# Antibody Fv design against a HicA family toxin

The target is a HicA family addiction module toxin from Actinomycetota.

Target sequence: MSPSHIPIASGPQVVTALKRVGFEHVRTKGDHAKLRRGERTVIVPLHKELKRGTTSSILKQAGLSADELRDLL

Starting Fv, numbered sequentially along each chain: VH: EVQLVQSGAEVKKPGASVKVSCKASGYDISTHFLHWVRQAPGQGLEWIGYIFLKMDVATYRRKFQGRVTMTADTSTSTVYMELSSLRSEDTAVYYCARRDSGGGRRGFHYWGQGTLVTVSS VL: DVQVTQSPSSLSASVGDRVTITCRSSQSALDYDGKNSLSWYLHKPGKAPQLLIYEASNRASGVPDRFSGSGSGTDFTLTISSLQPEDFATYYCQQVRGVLATFGQGTKVEIK

Predicted structure:
Amino acid sequence: MSPSHIPIASGPQVVTALKRVGFEHVRTKGDHAKLRRGERTVIVPLHKELKRGTTSSILKQAGLSADELRDLL
Amino acid sequence: EVQLVQSGAEVKKPGASVKVSCKASGYDISTHFLHWVRQAPGQGLEWIGYIFLKMDVATYRRKFQGRVTMTADTSTSTVYMELSSLRSEDTAVYYCARRDSGGGRRGFHYWGQGTLVTVSS
Amino acid sequence: DVQVTQSPSSLSASVGDRVTITCRSSQSALDYDGKNSLSWYLHKPGKAPQLLIYEASNRASGVPDRFSGSGSGTDFTLTISSLQPEDFATYYCQQVRGVLATFGQGTKVEIK
Repeated sequence: MSPSHIPIASGPQVVTALKRVGFEHVRTKGDHAKLRRGERTVIVPLHKELKRGTTSSILKQAGLSADELRDLL
Repeated sequence: EVQLVQSGAEVKKPGASVKVSCKASGYDISTHFLHWVRQAPGQGLEWIGYIFLKMDVATYRRKFQGRVTMTADTSTSTVYMELSSLRSEDTAVYYCARRDSGGGRRGFHYWGQGTLVTVSS
Repeated sequence: DVQVTQSPSSLSASVGDRVTITCRSSQSALDYDGKNSLSWYLHKPGKAPQLLIYEASNRASGVPDRFSGSGSGTDFTLTISSLQPEDFATYYCQQVRGVLATFGQGTKVEIK
């Protein structure tokens, strides 16, 4: 079994995935979307392709694993 | 070692409800999506929806919206699917299913044995 | 909504025959990473479905190499290179978009 790896996706794709688990889009400021679910706030840059470090930070903010995000994309 | 074991067959009258259980072992049910699929006699496989306990989310195919509810009891590692306002066309074998972790994506690798629900007057 | 259509709906074949089943989707199965979220299953009455192929062309563990999958985008094919007695069953393709799954209507492979 290969170790989990961070999926490569666009900012809008990640926003869609987060909405599927109950995050609400609060607002977009510039090219960054702010989403919220309970006490969690996630900032998603709306780039065509997110760097792996950016996606990793989003996962931490959202409380999701890489595998869970992969299933949502 | 992942296993999904479902409750036994049910016979129901139109208008009633049925609650099918799926007991999981070999993994933590709060960390994976669990899907439900059915097959009516002479018909193909039909996806019903999923539950994801970590985020307290369930999503249902539009045709089932309003009639299906998925819940879980983490203390018994059991997921439930309840279908209400039963009609004869709801007669089917109902399966719970889960994707493989870290192995390929998008395929349901683990399946329960199926639960026959018969709706007859 | 995604519509997934298989062809043919049924076929008759003999042991040893090459069998080809097609799957067409109303929306591309290409995913965010360039892989196709398209799977194939075998289903026999009284048994749970069995995953055969995932990501269009990868065999699931324990699946014989006579089963192969191909295709990309909206058109996919399952091939059984030499049909065996245990292969008479109904076959389903499945497209997934995120967590939303759609099955084709199925292809019944019967003994001639």

All structures and binding outcomes here are computed predictions, not laboratory measurements.

## Heavy F33D

Heavy F33D, in CDR-H1, is predicted to be strongly deleterious. The phenylalanine rests against D71 and L72 of the target, whereas the mutant cannot be placed reliably. Aspartate probably both removes a nonpolar surface and repels target D71. The starting design remains the incumbent.

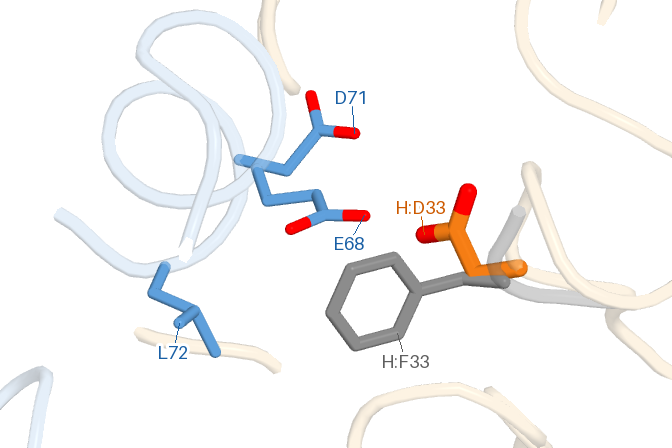
Heavy F33D overlaid on the earlier pose, with the old side chain gray, the new one orange and target E68, D71 and L72 blue. The close-ups each come from a single predicted structure, whose polar contacts are dashed; the text goes by what most predictions agree on, which may be fewer bonds.

## Heavy M55F

With heavy M55F, in CDR-H2, the modelled interface improves, and this mutant becomes the incumbent. Phenylalanine keeps methionine's contacts with target V21, R37 and L64 and its backbone hydrogen bond to R37, while also reaching target F23. Heavy Y50 gains a hydrogen bond to the backbone of target R20. The broad ring may cover this largely nonpolar patch more fully.

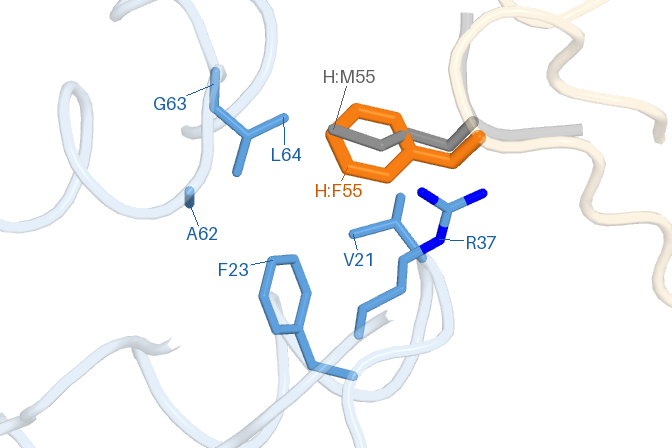
Heavy M55F beside target V21, F23, R37 and L64.

## Heavy R99N

Heavy R99N, in CDR-H3, is computed to be unfavorable and is dropped. Arginine hydrogen-bonds to the backbone of target D71, but the shorter asparagine finds no lasting partner. The pose shifts: heavy G102 gains bonds to target R20 and D71, while heavy F33, F52 and K54 lose contacts with target D71, E68 and G63, respectively. The arginine may help orient the Fv.

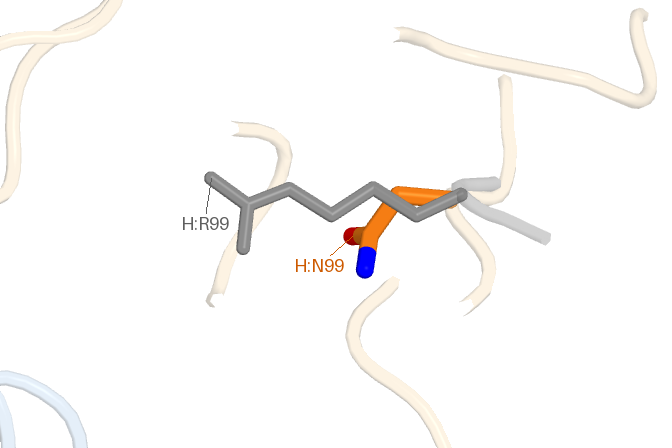
Heavy R99N, with the previous binder overlaid on the new pose.

## Light G98A

Light G98A, in CDR-L3, is predicted to be neutral, so the incumbent stands. Glycine only grazes target R20, D71, L72 and L73, while alanine settles against R20. Salt bridges appear from heavy R99 to target D67 and from light D33 to target R70, but heavy Y50 and R99 lose hydrogen bonds to the target backbone. These gains and losses may cancel.

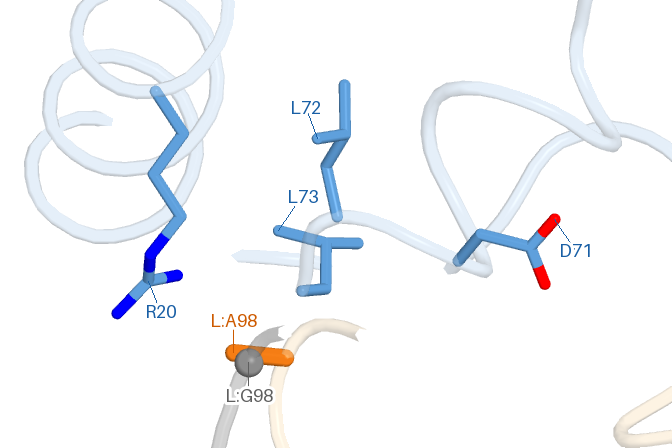
Light G98A near target R20, D71, L72 and L73.

## Heavy F55I

The modelled interface deteriorates sharply with heavy F55I, and phenylalanine stays. The ring lies against target V21, F23, R37 and L64, while the mutant has no dependable pose to compare. Hydrophobicity alone appears insufficient, perhaps because isoleucine branches close to a backbone that hydrogen-bonds to target R37.

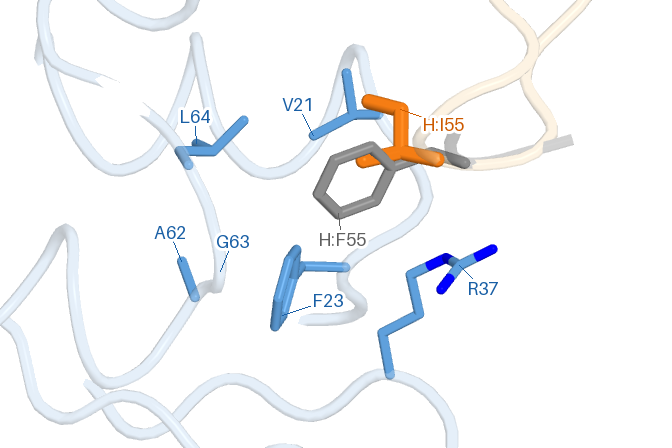
Heavy F55I overlaid on the earlier pose, with target V21, F23, R37 and L64.

## Light R97D

Light R97D, in CDR-L3, is predicted to be beneficial and joins heavy M55F in the incumbent. The original arginine hardly meets target R20, whereas aspartate forms a salt bridge with it. Replacing a like charge with a complementary one is the likely reason. Meanwhile, heavy F52 gains contact with target L64, and heavy F55 gives up target F23 and its backbone bond to target R37.

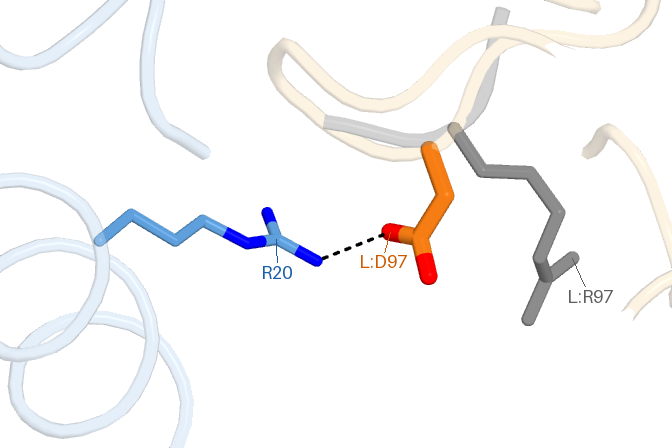
Light R97D beside target R20.

## Light G98A on the light R97D background

Light G98A now has a negative predicted effect, and glycine is retained. Alanine presses against target R20 and L73, which glycine only skims, and neighboring light V99 loses contact with target L72. The added methyl group may nudge the loop out of position. Its earlier neutrality suggests that tolerance here depends on the surrounding sequence.

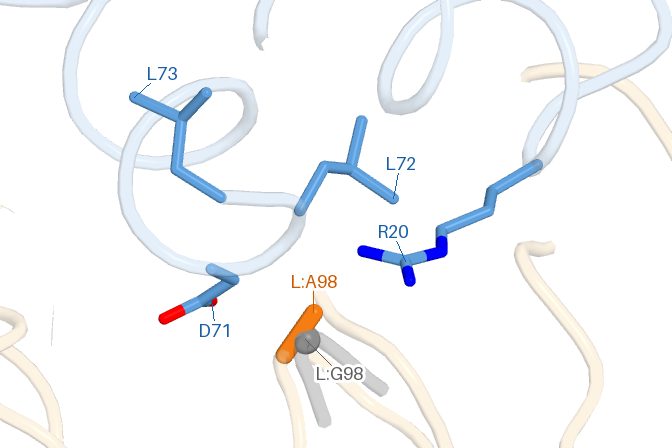
Light G98A with target R20, D71, L72 and L73.

## Heavy R106Y

The heavy R106Y mutant is a much poorer predicted binder and is discarded. This CDR-H3 arginine hydrogen-bonds to the backbone of target R70, D71 and L73. Tyrosine makes no persistent contact, and heavy R105 ends up near the like charge of target R70. Arginine probably suits the exposed carbonyls at the end of the target's last helix in a way that a phenol cannot.

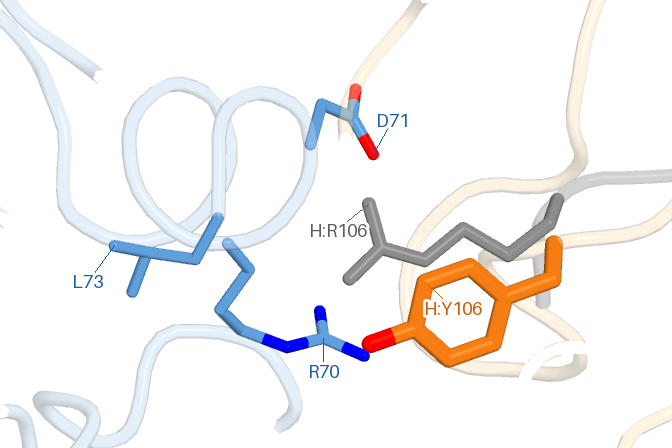
Heavy R106Y near target R70, D71 and L73.

## Heavy F55N

Heavy F55N is computed to be unfavorable, leaving the incumbent in place. Asparagine hydrogen-bonds to the backbone of target V21, still touches target R37 and restores the backbone bond to it. However, the ring's nonpolar contacts with target V21 and L64 disappear, and the polar gains apparently do not compensate.

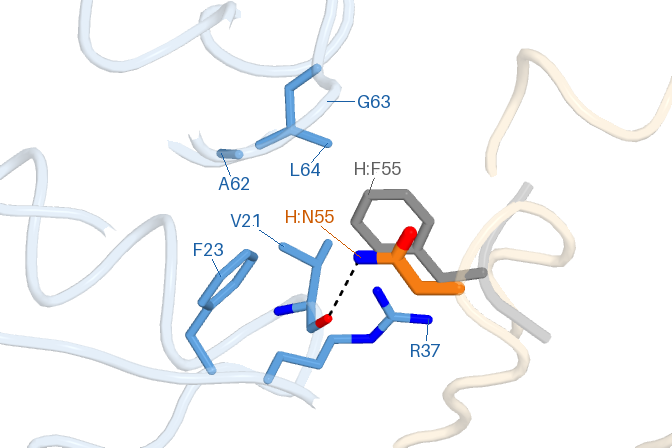
Heavy F55N beside target V21, F23, R37 and L64.

## Light D31E

The predicted effect of light D31E, in CDR-L1, is negative, and aspartate stays. Either side chain merely brushes target L73, so the local contacts do not explain the result. Heavy R106 loses its bonds to the backbone of target R70 and L73, which suggests an indirect cost.

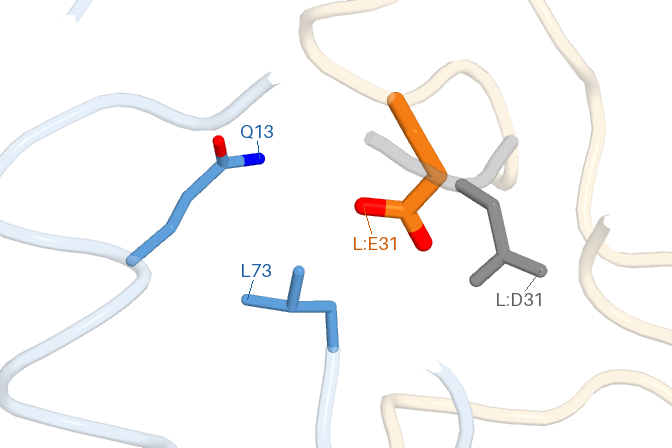
Light D31E near target Q13 and L73.

## Light V99L

Light V99L, in CDR-L3, is predicted to be highly deleterious and is not kept. Valine sits against target R20 and L72, while leucine meets D71 and L72. Heavy R99 loses its salt bridge to target D71, heavy R106 loses its bond to target R70, and light Y32 trades target P7 for Q13. The larger side chain may crowd the area where CDR-H3 binds.

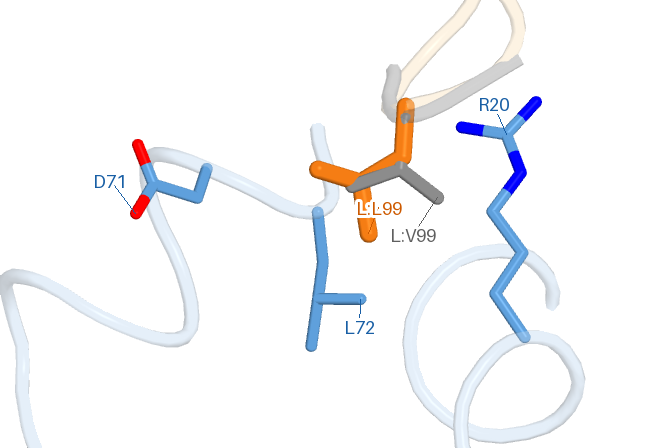
Light V99L with target R20, D71 and L72.

## Light Y32R

Light Y32R, in CDR-L1, gives a poorer predicted binder, so tyrosine remains. The ring lies on target P7, I8 and L73. Arginine instead touches target I8 and A9 and hydrogen-bonds to Q13 and the K48 backbone. Other hydrogen bonds appear, but heavy R106 releases target R70 and L73, and heavy F52 leaves target L64. The new polar contacts seem not to repay these losses.

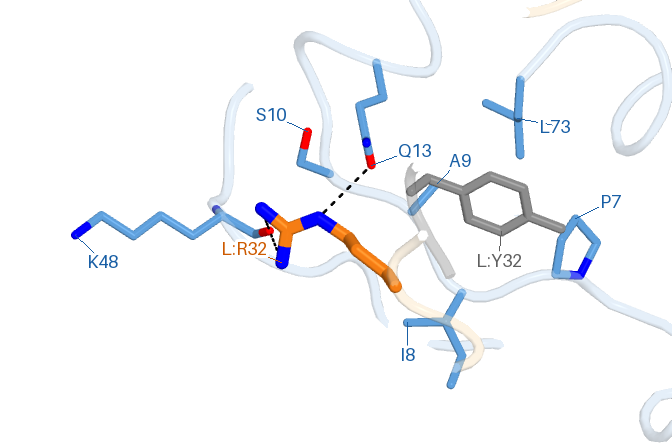
Light Y32R among target P7, I8, A9, Q13, K48 and L73.

## Heavy R99H

With heavy R99H the modelled interface deteriorates severely, and the incumbent holds. Arginine engages target D71 through both a salt bridge and a bond to its backbone, whereas histidine scarcely reaches it. Heavy F33, F52 and R106 also lose contacts, despite new backbone bonds from heavy F55 and G103. As with asparagine, the missing length and positive charge probably matter.

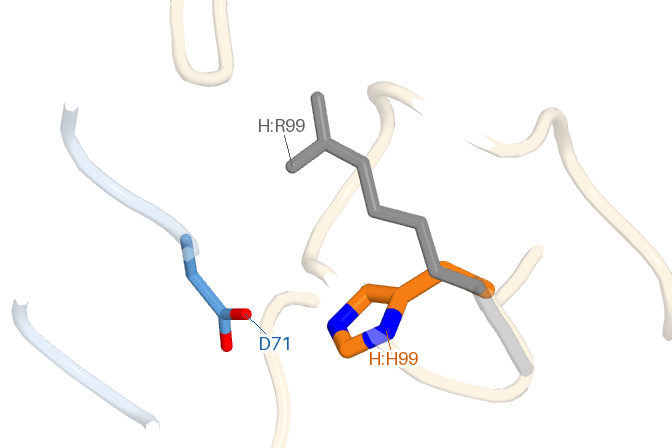
Heavy R99H near target D71.

## Heavy G104D

Heavy G104D, in CDR-H3, is predicted to be deleterious and is set aside. Glycine lightly touches target R70 and D71. Aspartate only grazes R70 and forms no salt bridge, while heavy F55 regains its backbone bond to target R37. These contacts leave the result unexplained, though the loop may need glycine's flexibility.

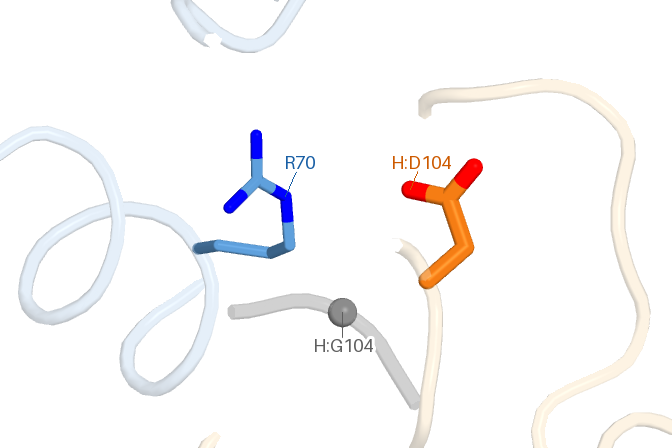
Heavy G104D near target R70, with the previous binder overlaid on the new pose.

## Heavy F55E

Heavy F55E is computed to be very unfavorable and is rejected. Phenylalanine covers target V21, R37 and L64, but the mutant yields no trustworthy pose. Although R37 offers a positive charge, burying a carboxylate against the target's valine and leucine would probably be costly.

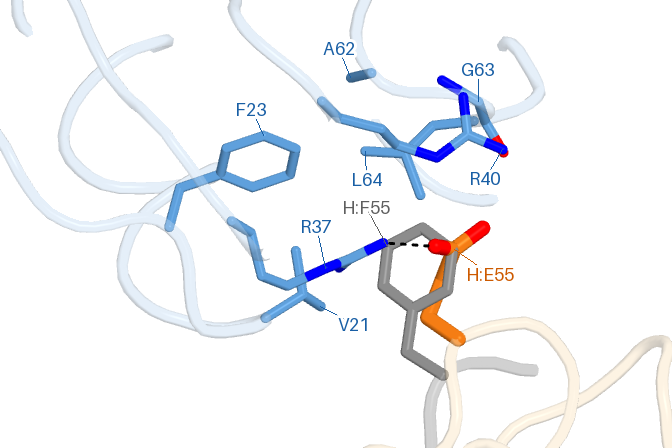
Heavy F55E overlaid on the earlier pose, with target V21, F23, R37, R40 and L64.

## Light Y32G

The modelled interface deteriorates with light Y32G, and the incumbent is unchanged. Tyrosine's contacts with target P7, I8 and L73 dwindle to a faint touch on I8 and Q13. Together with the arginine mutant, this suggests that the aromatic surface is useful here.

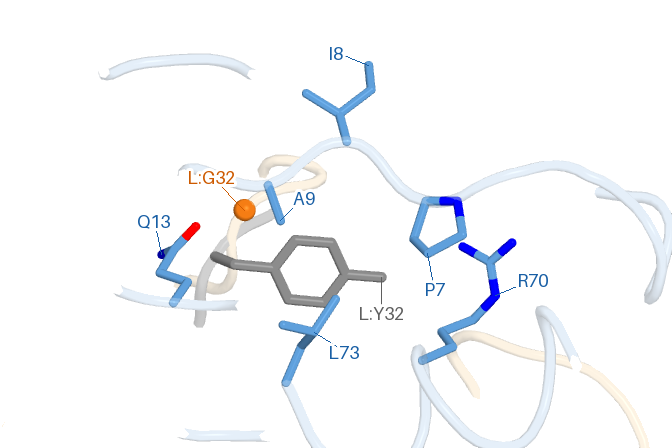
Light Y32G with target P7, I8, Q13 and L73.

## Light V99N

Light V99N has a strongly negative predicted effect, so valine stays. Asparagine abandons target R20 and L72 for D71, with which it forms a backbone-to-backbone hydrogen bond. Heavy G104 also bonds to target D71, but heavy R106 loses target R70 and L73. Like leucine, asparagine shifts toward D71 and disturbs CDR-H3, suggesting that valine's compact, nonpolar shape is important.

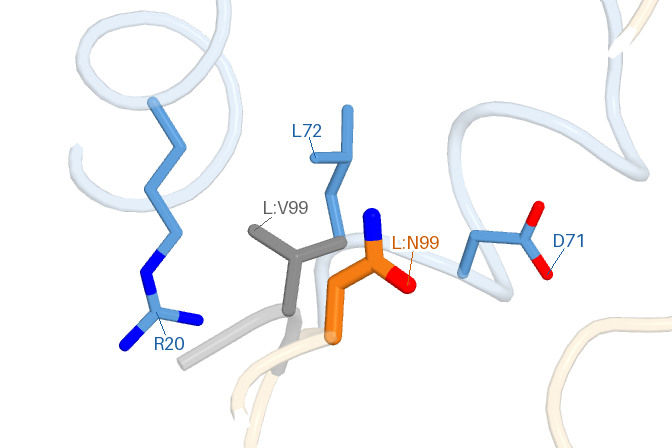
Light V99N beside target R20, D71 and L72.

## Heavy L53V

The heavy L53V mutant is a better predicted binder and becomes the incumbent. Neither side chain at this CDR-H2 position makes sustained contact with the target, and heavy K54 stops packing against target E68 while keeping its salt bridge. The contacts do not account for the gain, although valine might subtly reshape the loop.

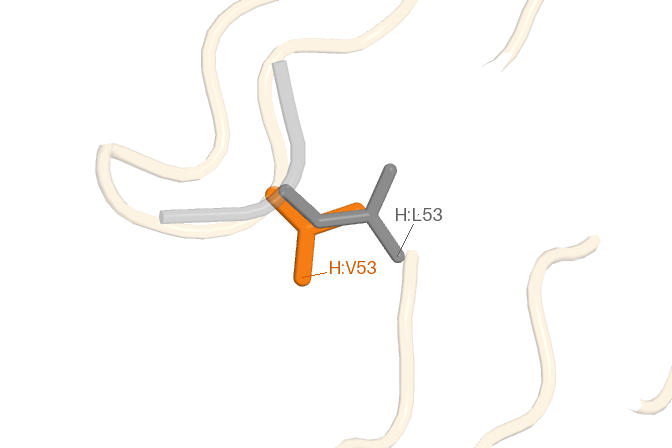
Heavy L53V, with no target residue close enough to be shown.

## Heavy L53V + heavy M55F + light R97D

The best design overall combines heavy L53V + heavy M55F + light R97D. It is a far better predicted binder than the starting Fv, and its interface is modelled with confidence.

Final sequence: VH: EVQLVQSGAEVKKPGASVKVSCKASGYDISTHFLHWVRQAPGQGLEWIGYIFVKFDVATYRRKFQGRVTMTADTSTSTVYMELSSLRSEDTAVYYCARRDSGGGRRGFHYWGQGTLVTVSS VL: DVQVTQSPSSLSASVGDRVTITCRSSQSALDYDGKNSLSWYLHKPGKAPQLLIYEASNRASGVPDRFSGSGSGTDFTLTISSLQPEDFATYYCQQVDGVLATFGQGTKVEIK

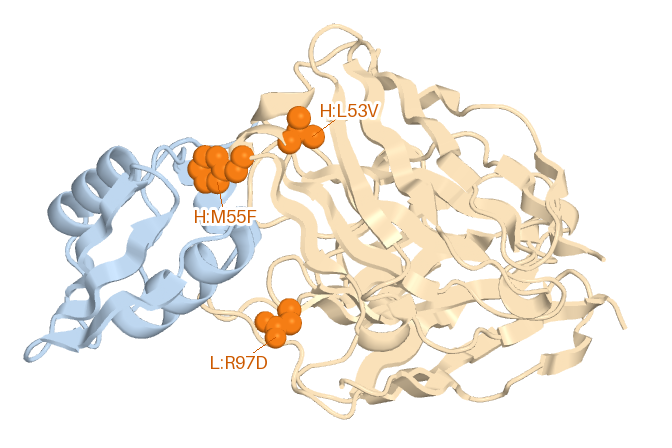
The final complex, with the target pale blue, the binder pale orange and the side chains changed by heavy L53V + heavy M55F + light R97D as orange spheres.

## What this target wants from a binder

The predictions favor aromatic cover for the target's nonpolar surface. Heavy F55 and F52 lie over target V21 and L64, heavy F33 over V21 and L72, and light Y32 over P7, I8 and L73. Phenylalanine is the best residue tried at heavy 55, with valine preferred to leucine at nearby heavy 53.

They also favor complementary charge, with aspartate at light 97 facing target R20, arginine at heavy 99 reaching target D71, and arginine at heavy 106 bonding to the target's C-terminal backbone. Heavy K54 pairs with target E68, though it, like heavy Y50, F52 and V57, is untested by substitution.

Compact residues are preferred at light 99, where valine meets target R20 and L72, and at light 98 and heavy 104, both best left as glycine. The predictions argue against acids at heavy 33 or 55, isoleucine or asparagine at heavy 55, removing the ring at light 32, and lengthening light 31 or 99. They also discourage changes that gain new hydrogen bonds at the expense of nonpolar contact or the hold of heavy R99 and R106.